# Fitting a nanobody to a helical site on a Sel1 repeat protein

A surface that mixes aromatic rings with charges of both signs poses a chemical problem: a binder has to cover the rings without leaving buried charges unpaired. The target here, a Sel1 repeat family protein from Aestuariivirga, offered such a site, built mostly from helices.

Target sequence: MKKLFAVIALFLWFQPAAAGELSQGISAYRARNYETAVALIMPLAKRGDPYAAFTLAAMYDNGIGVPRNFDLALTWYKRAGAQGLADGQYMAGRFYGGGRGVKQDIAKALFWLELAAAGGHPLAPLLRDQHYNQLKDKVRQRVMADATEWQAQHPVQLRCNVNRCIYPTWTRRPGWTPFDQQFFYPGYTQQFFYQGYN

Starting nanobody (VHH): QVQLVESGGGSAQPGGSLRLSCAVSGSKYPIYALGWFRQAPGKQRELVARIIRSDGSINYADSVKGRFTISRDNGWNTVYLQSNSLKPEDSAVYYCNVGFKWPEYDAYAEYWGQGTQVTVSS

All structures and binding outcomes here were computed, not measured. Residues are numbered sequentially along each chain, not by an antibody scheme. Each candidate was made from, and compared with, the best design so far, called the template.

## 1. W to Y at position 102

The first replacement was W to Y at position 102, in CDR3, and predicted binding worsened. The tryptophan had rested against target F111, D146, E149 and W150, whereas the tyrosine candidate could not be placed reliably. A phenol may have suited this partly aromatic patch less well. The template kept W102.

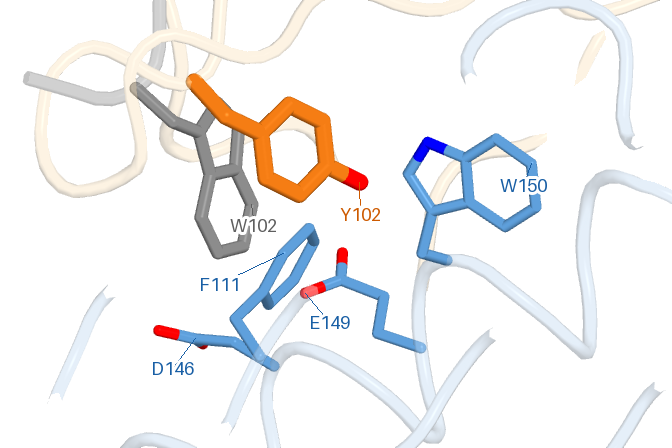
W to Y at position 102, with the old side chain gray, the new one orange, and target F111, D146, E149 and W150 blue. Each close-up shows one of several predicted models, with close polar atoms joined by dashes; some don't hold up in repeat predictions, and the text doesn't count them.

## 2. D to E at position 106

Against the target, the candidate with D to E at position 106 was predicted to perform worse than the template. This CDR3 aspartate had formed a salt bridge with target K108, a hydrogen bond to Y96 and a backbone hydrogen bond to K78. Glutamate kept the charge but gave no dependable binding geometry, suggesting that length mattered too. D106 stayed.

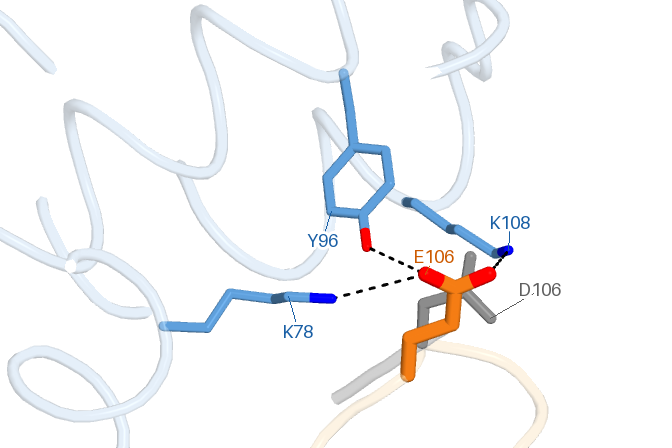
D to E at position 106, with target K78, Y96 and K108.

## 3. A to I at position 109

A to I at position 109, compared with the template, produced tighter predicted binding. The CDR3 alanine had touched target W150 and H154; isoleucine also reached E149 and Q153, plausibly burying more surface. The binder shifted, and its Y111 gained a hydrogen bond to target E149, while its E104 moved away from the like charge of target D146. Contacts of binder L47 with target R47 and binder Y108 with target K78 were lost. This candidate became the template.

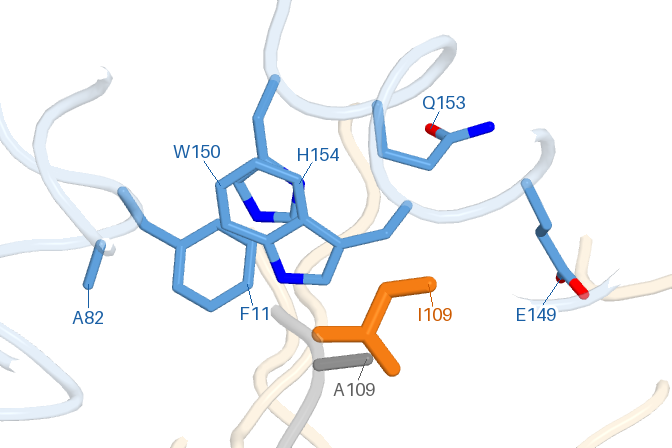
A to I at position 109, with target E149, W150, Q153 and H154.

## 4. E to D at position 110

When the binder took on E to D at position 110, its predicted engagement was preserved. In the new template, this CDR3 glutamate lay against target F11. The shorter aspartate instead hydrogen-bonded to target H154 as the binder moved, apparently an even trade. The template was unchanged.

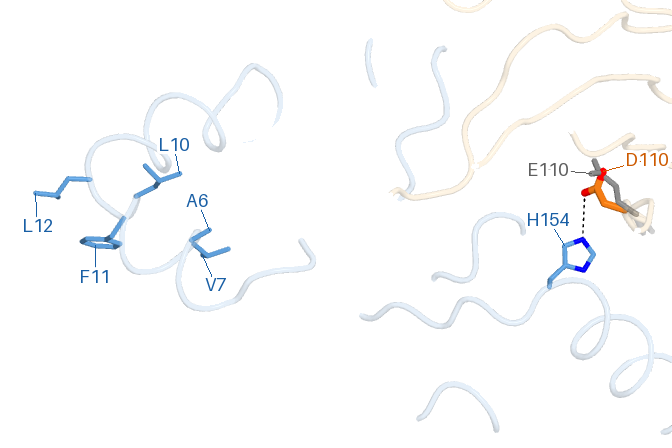
E to D at position 110, with target L10, F11, L12 and H154.

## 5. I to V at position 109

For I to V at position 109, the prediction was a large impairment. Isoleucine had spanned target E149, W150, Q153 and H154, and with one carbon removed, no convincing complex emerged. Lost reach may have contributed, but size alone was not the explanation, since the smaller alanine had supported a defined complex. I109 stayed.

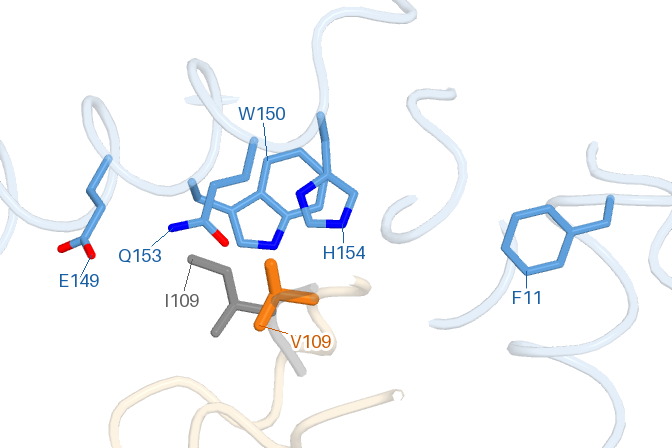
I to V at position 109, with target E149, W150, Q153 and H154.

## 6. Y to W at position 32 and S to P at position 54

The candidate with Y to W at position 32 and S to P at position 54 was expected to bind less avidly than the template. Y32, in CDR1, had leaned on target F11, a contact that tryptophan lacked in the shifted complex. Position 54, in CDR2, made no lasting contact either way. The bulkier ring or proline's backbone constraint could have been responsible, and neither was kept.

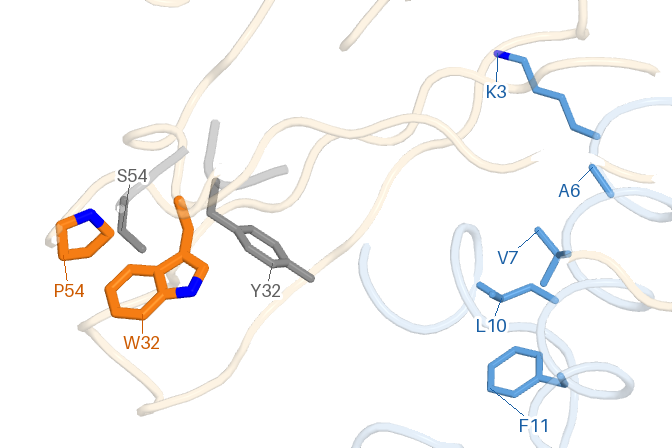
Y to W at position 32 and S to P at position 54, with target K3, V7, L10 and F11.

## 7. A to G at position 33 and S to N at position 54

Next came A to G at position 33 with S to N at position 54, and predicted binding held. These CDR1 and CDR2 positions had no steady hold on the target before or after, which probably explained the tolerance. The template stood.

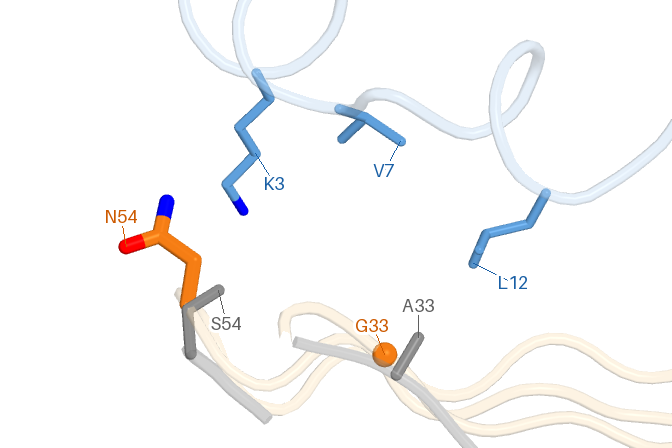
A to G at position 33 and S to N at position 54, with target K3, V7 and L12.

## 8. Y to L at position 32

The candidate with Y to L at position 32 performed worse than the template in the prediction. The contact with target F11 disappeared, although the repositioned binder gained a salt bridge from D106 to target K78 and a contact from A107 to target F111. Since both leucine and tryptophan lost F11, tyrosine's particular shape may have mattered. Y32 stayed.

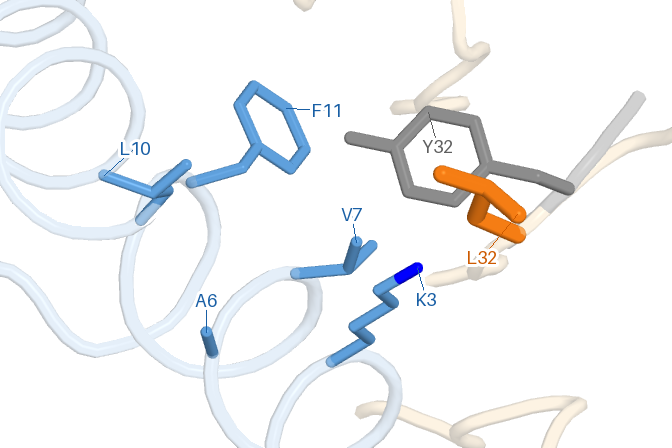
Y to L at position 32, with target A6, V7, L10 and F11.

## 9. S to N at position 54 and Y to W at position 111

S to N at position 54 with Y to W at position 111 produced far looser predicted binding. Y111, in CDR3, had hydrogen-bonded to target E149 and lain against Q153; the candidate had no trustworthy placement. Because N54 had been tolerated in candidate 7, suspicion fell on tryptophan's bulk and lack of a hydroxyl, though it was not tested alone. Both replacements were dropped.

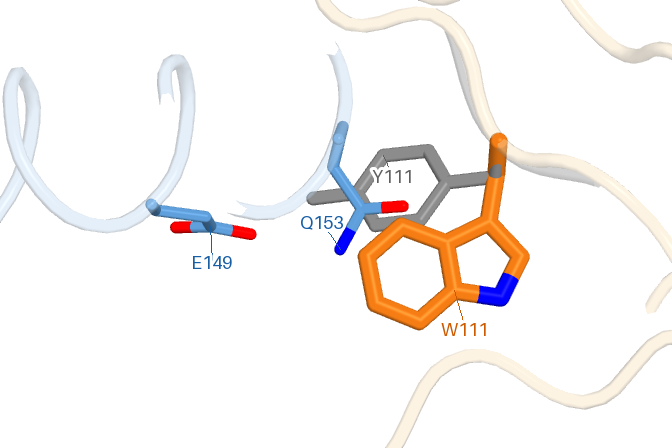
Y to W at position 111, laid onto the earlier design's pose, with target E149 and Q153.

## 10. S to D at position 54

With S to D at position 54, the binder's modelled engagement was preserved. The complex shifted, but neither side chain held on to the target, so the added charge probably had little to act on. The template kept serine.

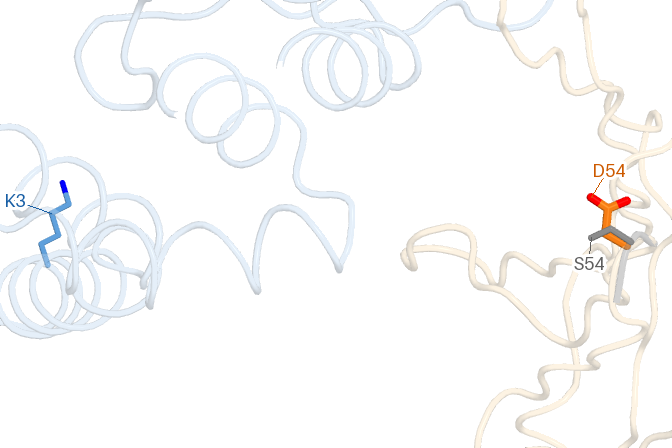
S to D at position 54, with target K3.

## 11. E to V at position 110

E to V at position 110 was predicted to be a wash. Glutamate's contact with target F11 gave way to a light brush against Q153 and H154. Together with candidate 4, this suggested that neither the charge nor the length of E110 was essential. The template was retained.

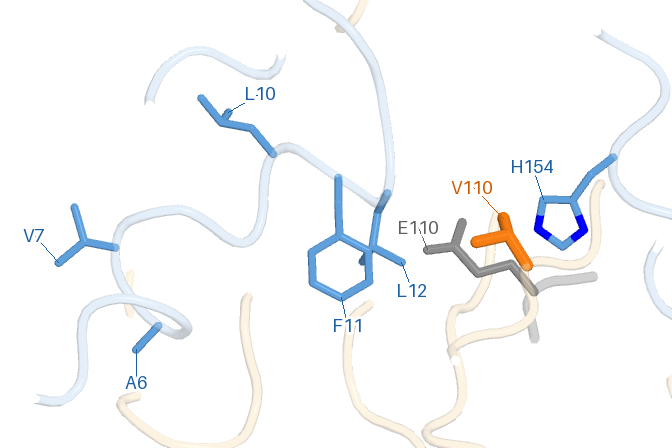
E to V at position 110, with target L10, F11, L12 and H154.

## 12. R to E at position 50 and S to R at position 54

The candidate with R to E at position 50 and S to R at position 54 was expected to bind less avidly than the template. R50 had only grazed target L12, and neither new CDR2 residue made a persistent contact. As the binder moved, its D106 switched salt-bridge partners from target K108 to K78, and its I109 lost target E149. The cost may thus have been indirect, and could not be assigned to either replacement. Neither was kept.

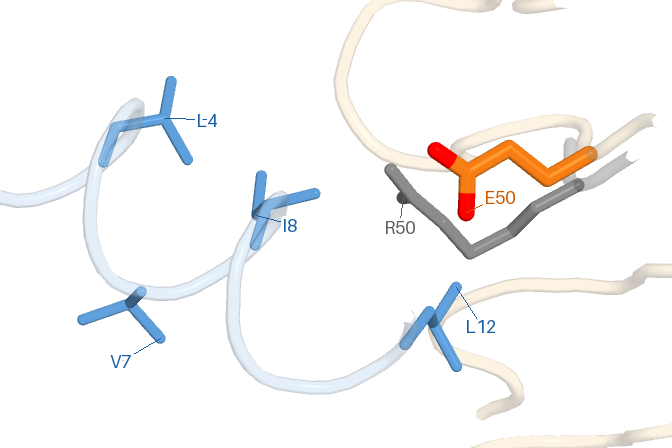
R to E at position 50, with target L4, V7, I8 and L12.

## 13. S to E at position 54 and W to L at position 102

Here the replacements were S to E at position 54 and W to L at position 102, and predicted binding improved. Position 54 still had no steady partner. Tryptophan had touched target F111, D146 and W150, while leucine touched only F111. The binder shifted, its A107 gaining target F111 and its D106 losing the backbone hydrogen bond to target K78.

A compact, nonpolar leucine may have let the loop settle in a way that tryptophan and tyrosine did not, but a contribution from E54 could not be excluded. Both entered the template.

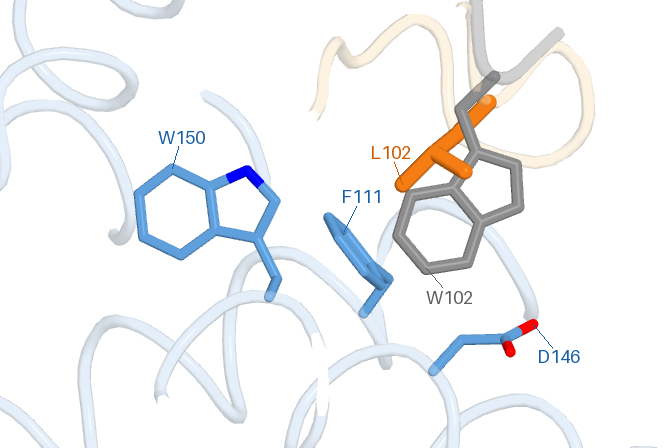
W to L at position 102, with target F111, D146 and W150.

## 14. Y to N at position 105 and D to E at position 106

The candidate with Y to N at position 105 and D to E at position 106 was predicted to perform far worse than the template. Y105, in CDR3, had nestled against target F111, V143 and D146, hydrogen-bonding to D146 and, through the backbone, to W112. Binder D106 had by now bridged target K78 and K108 while bonding to Y96. No reliable complex remained. E106 had already hurt alone, and losing the ring may have added to the harm. The template stood.

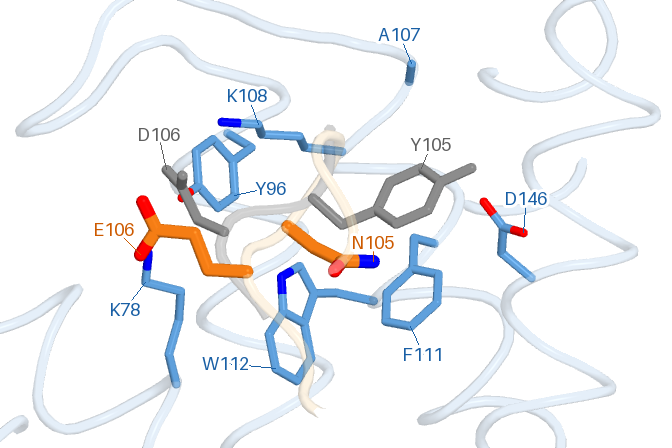
Y to N at position 105 and D to E at position 106, with target K78, Y96, K108, F111, W112 and D146.

## 15. R to I at position 50 and Y to I at position 105

R to I at position 50 with Y to I at position 105 produced far looser predicted binding, with no credible placement. In this template, R50 hydrogen-bonded to the backbone of target A9, and Y105 to target D146. Isoleucine side chains could supply neither bond, so either loss might have mattered. Both replacements were discarded.

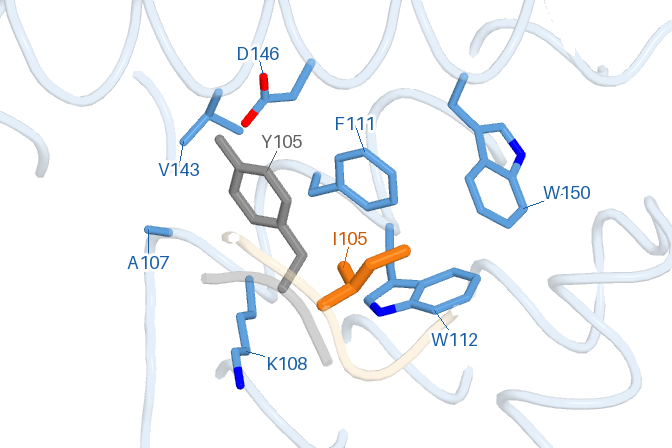
Y to I at position 105, with target F111, W112, V143 and D146.

## 16. G to V at position 99

When the binder took on G to V at position 99, its predicted engagement was enhanced. Neither residue at this CDR3 position made steady contact with the target, so the contacts did not explain the gain. Valine allows less backbone freedom than glycine and may have steadied the loop. This candidate became the template.

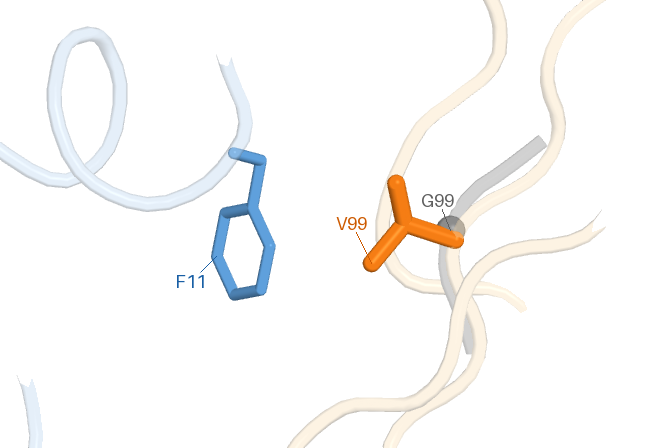
G to V at position 99, with target F11.

## What the predictions favored

The best design was candidate 16, predicted to bind far better than the start, with moderate confidence in its modelled interface. It carried S to E at position 54, G to V at position 99, W to L at position 102 and A to I at position 109.

Final nanobody: QVQLVESGGGSAQPGGSLRLSCAVSGSKYPIYALGWFRQAPGKQRELVARIIREDGSINYADSVKGRFTISRDNGWNTVYLQSNSLKPEDSAVYYCNVVFKLPEYDAYIEYWGQGTQVTVSS

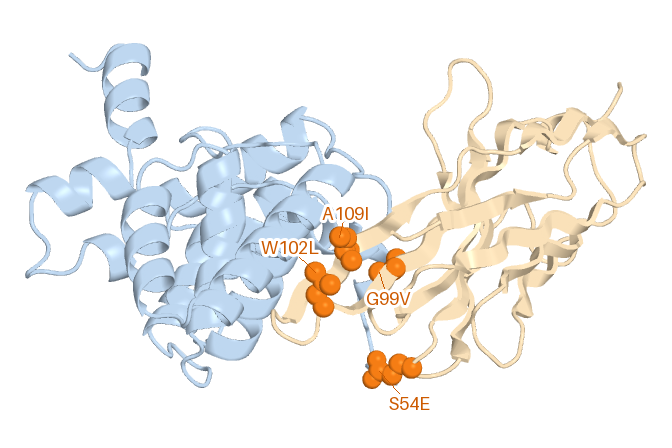
The final complex, with the target pale blue, the binder pale orange, and side chains that differ from the start as orange spheres.

CDR3 carried most of the modelled interface. Outside it, binder Y29 hydrogen-bonded to target D146, and the binder's framework residues F37, R45 and W112 met target W13.

The predictions favored tyrosine at 105 against target F111, V143 and D146, and a short acidic side chain at 106 among target K78, Y96 and K108. They also favored isoleucine at 109 across target W150 and its neighbors, and tyrosine at 111 within bonding reach of target E149. Tyrosine at 32, valine at 99, and leucine at 102 together with glutamate at 54 completed the preferred set, while positions 54 and 110 tolerated some variety.

The predictions argued against lengthening D106, shortening I109, or placing tyrosine at 102 or leucine at 32. They also disfavored every paired replacement that removed Y32, R50, Y105 or Y111. At the core of this site, they favored a precise fit over mere chemical similarity.